# Designing a minibinder against the phosphohistidine phosphatase SixA

The target is SixA from an Oceanospirillaceae bacterium: MRLLLMRHGEASWQAAADSQRPLTEYGQQQVIQQANNKAIDWQGFEQLLVSPYLRTQQTSALLQEYLGYLGAMTLNNNITPDGQCETVQELLLSLPQVDTILVTHQPLISSLIGYFCDGDIFAGEPMMPASIAVLSGSVFARQCMQLETLAHV

The starting design is a 65-residue minibinder: MLSPKERWMLQQYALYFIEEYGLESLDEVREKVIEHFHRKFGRDDLDEVAREVLQEVREGRPPPF

Structure prediction before any mutation:
């Protein structure tokens, strides 16, 4: 099974609240570039989990516009910037065991890479705006996955 | 002593907590980090990270997230 982790595109600093920061024009282009990135195999995803922040919703909307169906989409409060890796693991284990996309944020996204691959949230990879990490493994669990692809814009 | 990767990760969390919760002191940052990770870090290491990030915020540098 694959777990595709995507950080939202670049977001504007001009907003009334952090959760309402929209993508910049450049942030939108970053997401479009990743949708067209031949290094990413977008086929076979059946589950799309998106943080409820505006920038992550806009990122997922652009992905779906360019790629079509990416799985059943839900908003999830457990993948906001300060989410807990153990809680994300329990969430994934409670859902269908299928290829899954998370659209989320730093610092959580780097922590998830370290958690699932090395069992150490401090061993993760830095993730730039619109970066994608594809993990693979037999189960969505701590230290049970491998980093297959890391794609920066 | 924190590795470069560990220091970078703690800086990202400290920055997020400072911005999200309006934290202003070393004690507030230290408490929030310990609360979030449910563990203690070396006091000197955590204070160094917290001091650096608080200074960057006070200088008006944009957050990296």
């Amino acid at each position: 099974m694959r777990l595709l982790l995507m950080r939202h595109g670049e977001a504007s600093w001009q907003a009334a609240a952090d959760s309402q920061r929209p993508l910049t024009e450049y942030g939108q282009q970053q997401v479009i570039q990743q949708a067209n990135n031949k290094a990413i195999d977008w086929q076979g995803f059946e589950q799309l989990l998106v943080s409820p922040y505006l920038r992550t919703q806009q990122t997922s909307a652009l992905l779906q516009e360019y790629l079509g169906y990416l799985g059943a989409m839900t908003l999830n409060n457990n993948i906001t910037p300060d989410g807990q890796c153990e809680t994300v693991q329990e969430l994934l284990l409670s859902l269908p065991q299928v290829d899954t996309i998370l659209v989320t944020h730093q610092p959580l996204i780097s922590s998830l890479i370290g958690y699932f691959c090395d069992g150490d949230i401090f061993a993760g990879e830095p993730m730039m705006p619109a970066s994608i990490a594809v993990l693979s493994g037999s189960v969505f669990a701590r230290q049970c996955m491998q980093l297959e692809t890391l794609a920066h814009v | 002593m924190l590795s470069p990767k560990e220091r970078w990760m703690l800086q990202q969390y400290a920055l997020y907590f400072i911005e999200e919760y309006g934290l202003e002191s070393l004690d507030e940052v230290r408490e929030k980090v310990i609360e979030h990770f449910h563990r203690k870090f070396g006091r000197d290491d955590l204070d160094e990270v917290a001091r650096e990030v608080l200074q960057e915020v006070r200088e008006g540098r944009p957050p990296p997230f």

The site on the target includes a largely nonpolar stretch formed by Pro107, Ile121, Phe122 and Pro126, alongside the polar Gln106, Ser110 and Ser111. Around it lie the acidic Asp18, Asp82, Asp120 and Glu125, and a loop bearing Trp13. The binder approaches with its first helix, part of its second, and its tail.

All structures and outcomes here are computed rather than measured, with each change in binding reflecting how a structure prediction model scores that variant's interface.

## 1. Position 17

Glycine in place of Phe17, in the binder's first helix, is predicted to impair binding. The phenylalanine only grazes target Asp82, yet with glycine the model cannot settle on a pose. So marginal a contact hardly explains this. The ring may support the binder's own fold, and flexible glycine tends to destabilize helices.

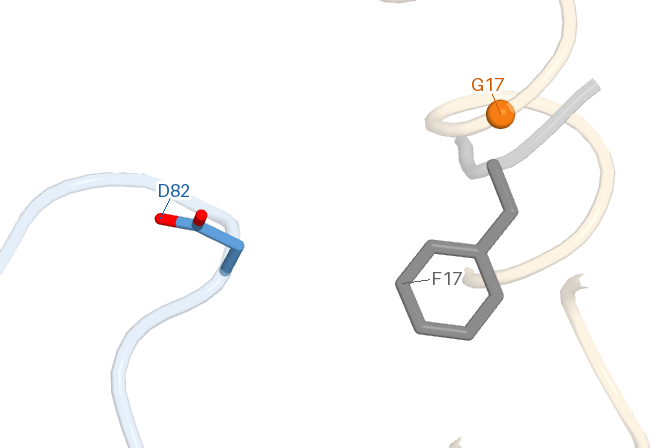
Glycine in place of Phe17 near target Asp82, with the old side chain gray, the new one orange and target residues blue. In every panel, a dashed line is a polar contact in that particular model; some don't hold up in repeat predictions, and the text doesn't count them.

## 2. Positions 20, 27 and 40

This candidate puts lysine in place of Glu20, alanine in place of Asp27 and arginine in place of Lys40, and its predicted affinity is much higher.

In the first helix, Glu20 sits near the like charge of target Asp18, whereas Lys20 forms a salt bridge with target Asp82. In the second helix, Arg40 pairs with target Asp120 where lysine has no stable partner, and position 27 makes no lasting contact before or after. Elsewhere, binder Glu19 comes against target Trp13 and near Asp18, while binder Glu6, Tyr21 and His36 lose contacts.

Better charge matching is a plausible cause, but the credit cannot be divided among simultaneous replacements. All three enter the working design.

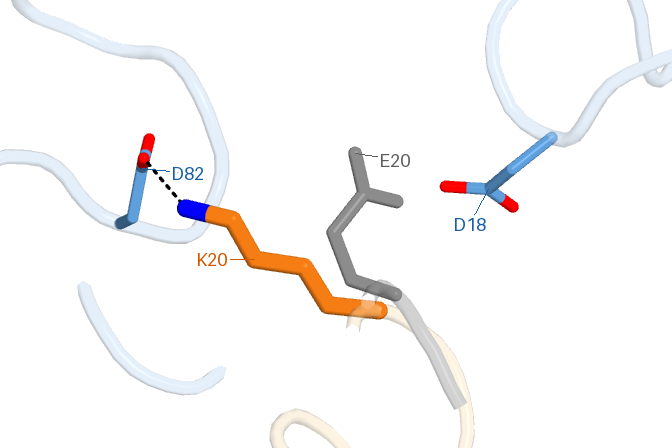
Lysine in place of Glu20, with target Asp18 and Asp82.

## 3. Position 13

Threonine in place of Tyr13, in the first helix, is predicted to be very damaging. Tyrosine lies against target Pro107 and hydrogen bonds to Ser111. Threonine keeps only the proline contact, the pose shifts, and binder Tyr16 loses its packing against target Asp82 and Pro107. A short, branched side chain probably cannot fill the ring's space.

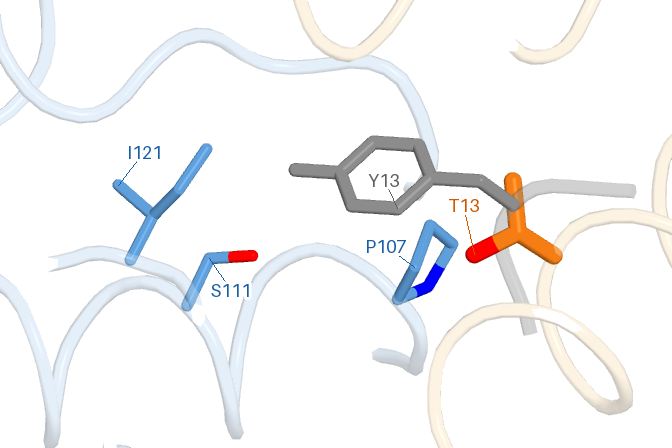
Threonine in place of Tyr13, with target Pro107, Ser111 and Ile121.

## 4. Position 65

Valine in place of Phe65, at the tip of the binder's tail, is predicted to be tolerated, with essentially no change. Both side chains merely brush target Arg7, His8, Trp13 and Arg21, and valine gives up a faint contact with Gln106. Such loose contacts seem to contribute little. The working design keeps phenylalanine.

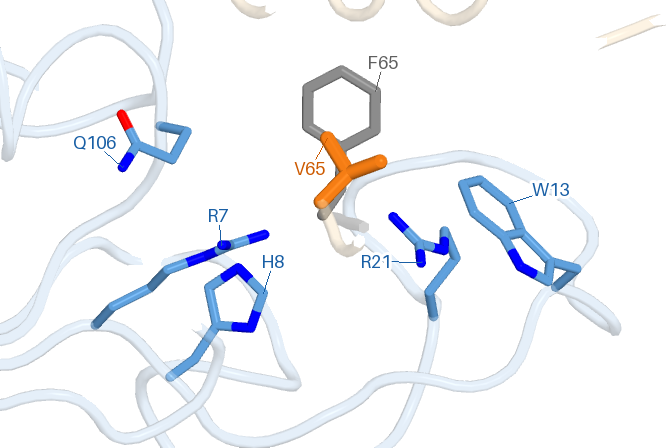
Valine in place of Phe65, with target Arg7, His8, Trp13, Arg21 and Gln106.

## 5. Position 40

With tyrosine in place of Arg40, the candidate scores below the working design. The salt bridge to target Asp120 disappears, and the neutral ring finds no consistent partner. Binder Glu19 also leaves target Trp13, while binder Glu6 and His36 regain contacts. The lost charge pair is the likeliest cause.

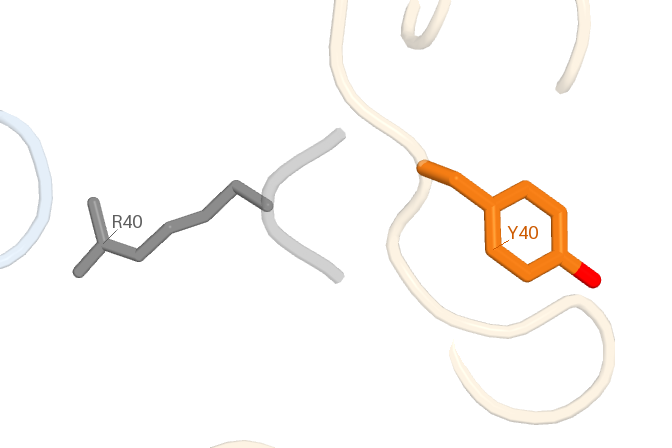
Tyrosine in place of Arg40, with the old binder overlaid on the new pose and no target residue near enough to draw.

## 6. Position 40

Histidine in place of Arg40 is inferior by the score. It too forfeits the bridge to target Asp120 and holds no other contact. Histidine is shorter than arginine and mostly uncharged at neutral pH, which suggests that polarity alone cannot substitute for reach and charge.

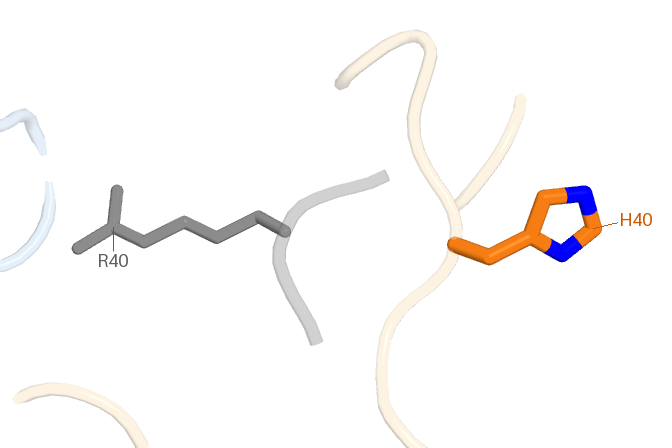
Histidine in place of Arg40, with the old binder overlaid on the new pose and no target residue within drawing range.

## 7. Position 5

Predicted affinity is lower with isoleucine in place of Lys5, near the start of the first helix. Lysine rests on target Ala123 and forms a salt bridge with Glu125. Isoleucine instead packs along target Gly124, Glu125 and Pro126. Nonpolar contact with this acidic loop apparently does not repay the loss of an opposite charge.

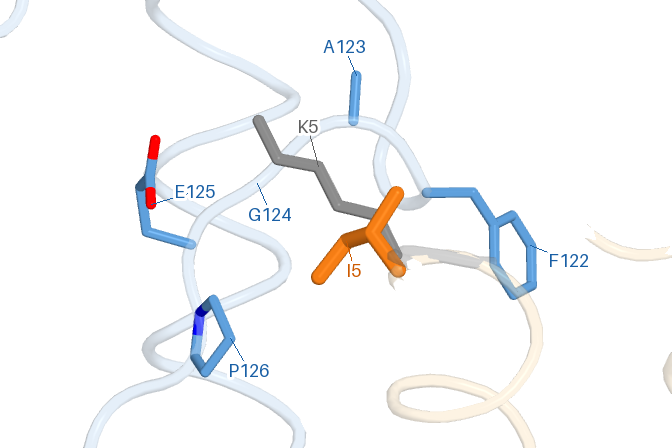
Isoleucine in place of Lys5, with the target stretch from Phe122 to Pro126.

## 8. Position 9

Tryptophan in place of Met9, in the first helix, is predicted to impair binding severely. Methionine fits against target Ser110, Ser111 and Phe122, whereas the tryptophan candidate has no reliable pose. A slender, flexible chain can adapt to a tight space that is probably too small for a rigid double ring.

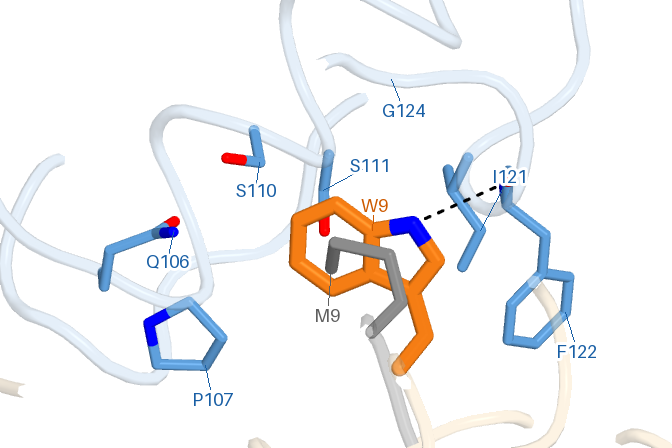
Tryptophan in place of Met9, with nearby target residues including Ser110, Ser111 and Phe122.

## 9. Position 13

Phenylalanine in place of Tyr13 scores about level with the working design. Without the hydroxyl, the hydrogen bond to target Ser111 is gone, but the ring still meets Pro107 and now touches Phe122. Set beside the threonine result, this suggests that the ring matters more than the hydrogen bond. Tyrosine stays.

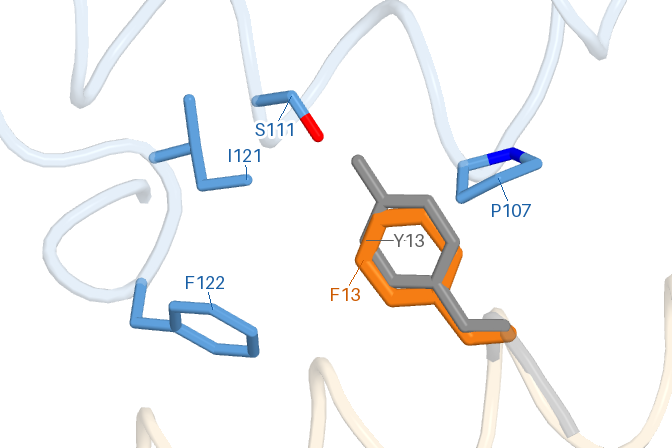
Phenylalanine in place of Tyr13, with target Pro107, Ser111, Ile121 and Phe122.

## 10. Position 41

Isoleucine in place of Phe41, in the loop after the second helix, is predicted to be damaging. Both residues contact target Phe122, but the neighboring binder Arg40 loses its bridge to target Asp120, and binder Glu6 moves near that same negative charge. The phenyl ring may help hold this corner in the geometry the bridge needs.

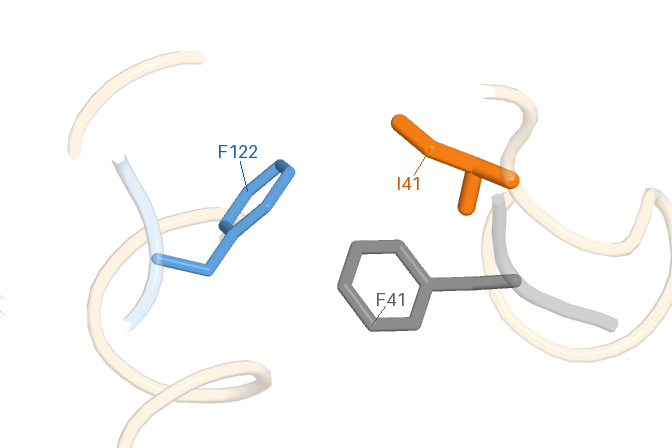
Isoleucine in place of Phe41, with target Phe122.

## 11. Position 41

Tyrosine in place of Phe41 scores far below the working design. The ring still lies on target Phe122, and again binder Arg40 parts from target Asp120 and binder Glu19 from target Trp13. The added hydroxyl may be hard to accommodate, though the contacts do not explain why this costs more than isoleucine.

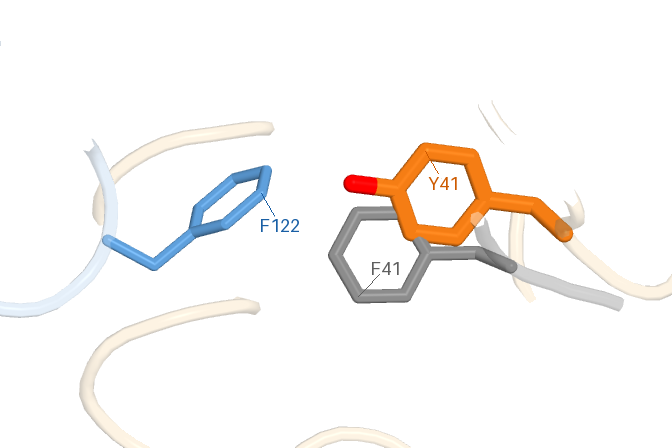
Tyrosine in place of Phe41 beside target Phe122, with the old binder overlaid on the new pose.

## 12. Position 8

Tyrosine in place of Trp8, in the first helix, is predicted to improve binding. Tryptophan packs against target Gln106, Ser110, Pro126 and Met128. Tyrosine retains the Pro126 contact and adds hydrogen bonds to Gln106 and the backbone of Met127. A smaller ring with a polar tip seems better suited to this partly polar surface. The replacement joins the working design.

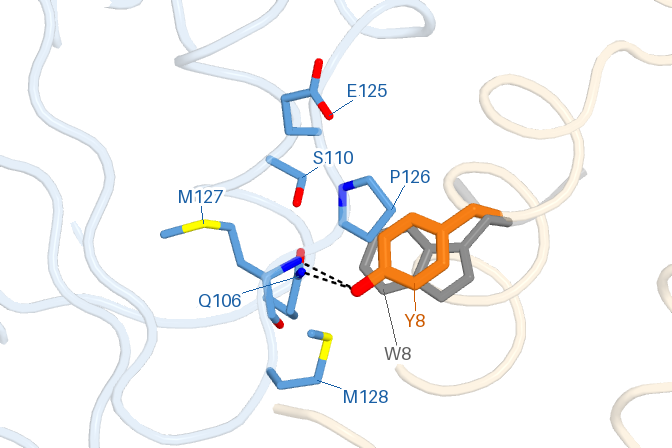
Tyrosine in place of Trp8, with target residues including Gln106, Pro126 and Met127.

## 13. Position 40

For leucine in place of Arg40, predicted affinity is lower. In the current working design, arginine both pairs with target Asp120 and leans on Phe122, and leucine sustains neither contact. Aromatic, polar and aliphatic substitutes have now each fallen short, pointing to a need for a long, positively charged side chain.

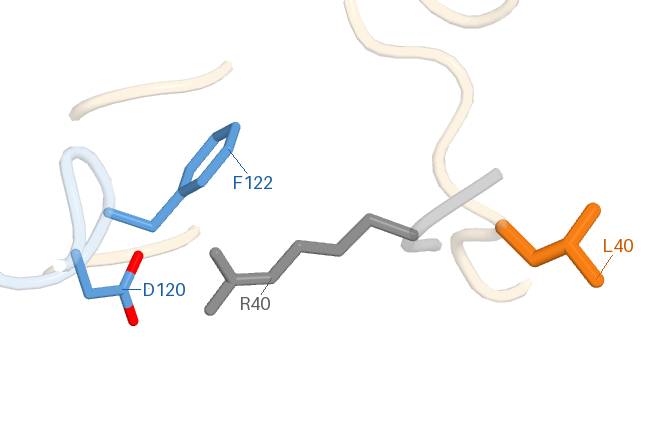
Leucine in place of Arg40, with target Asp120 and Phe122.

## 14. Position 13

The candidate with glutamate in place of Tyr13 is greatly inferior by the score. Where tyrosine engages target Pro107 and Ser111, glutamate leaves the model without a trustworthy pose. It presumably removes the ring's packing while pushing a negative charge into largely nonpolar surroundings, where shedding water is costly.

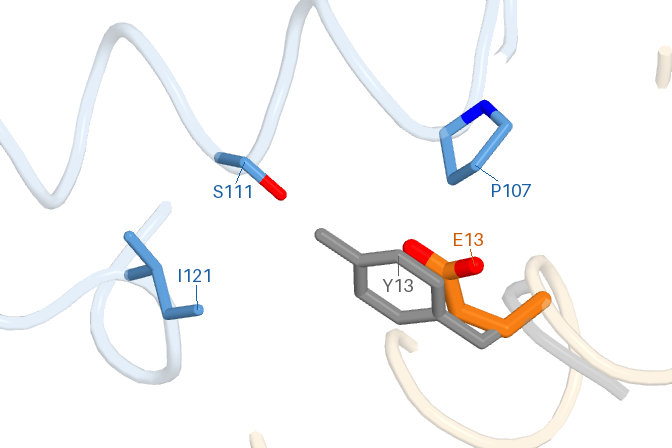
Glutamate in place of Tyr13, with target Pro107, Ser111 and Ile121.

## 15. Position 13

Methionine in place of Tyr13 is predicted to impair binding. It contacts target Pro107 and Phe122 but makes no hydrogen bond to Ser111, and binder Pro63 slips off target Trp13. Phenylalanine has the same partners at no predicted cost, so the flat ring probably fills the space better. Methionine's nonpolar length may explain why it fares less badly than threonine or glutamate.

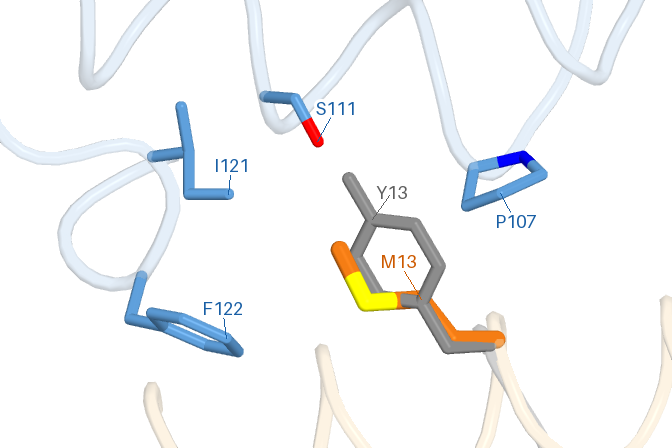
Methionine in place of Tyr13, with target Pro107, Ser111, Ile121 and Phe122.

## 16. Position 16

Histidine in place of Tyr16, in the first helix, is predicted to be advantageous. It preserves tyrosine's packing against target Pro81, Asp82 and Pro107 and adds a hydrogen bond to Asp82, which binder Lys20 now also presses against. The compact ring plausibly places a donor where the carboxylate can use it, outweighing contacts lost by binder Lys5 and Phe65. The replacement is kept.

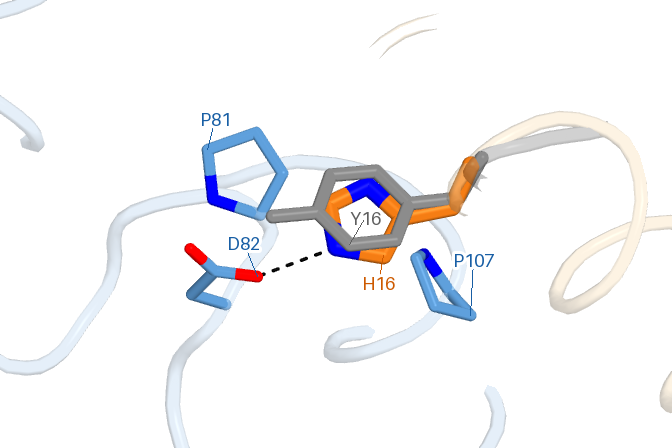
Histidine in place of Tyr16, with target Pro81, Asp82 and Pro107.

## What this target wants from a binder

The best design overall carries Tyr8, His16, Lys20, Ala27 and Arg40, and it scores far above the start, with a confidently predicted interface: MLSPKERYMLQQYALHFIEKYGLESLAEVREKVIEHFHRRFGRDDLDEVAREVLQEVREGRPPPF

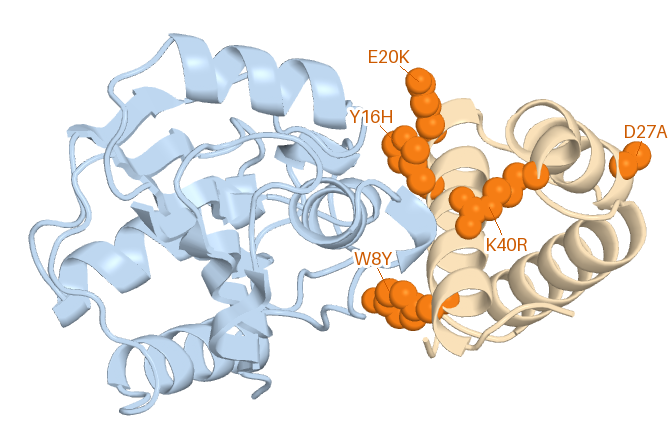
The final complex, with the target pale blue, the binder pale orange and side chains that differ from the start as orange spheres.

At the center, the predictions favor closely fitted nonpolar side chains. Binder position 13 needs an aromatic ring on target Pro107, either tyrosine or phenylalanine. Slender Met9 and the unmodified ring of Phe41 suit target Phe122, which binder Leu10 and Phe37 also touch.

Toward the edges, the predictions favor rings that both pack and hydrogen bond: binder Tyr8 at target Gln106 and Met127, and binder His16 at target Asp82. They also favor positive charges facing the target's acids, with Lys5 at Glu125, Arg40 at Asp120 and Lys20 at Asp82, although Lys20 is never tested alone. The tip of the tail appears to matter little.

The predictions argue against neutral residues at binder positions 5 and 40, a bulky ring at 9, nonaromatic residues at 13, glycine at 17, and isoleucine or tyrosine at 41.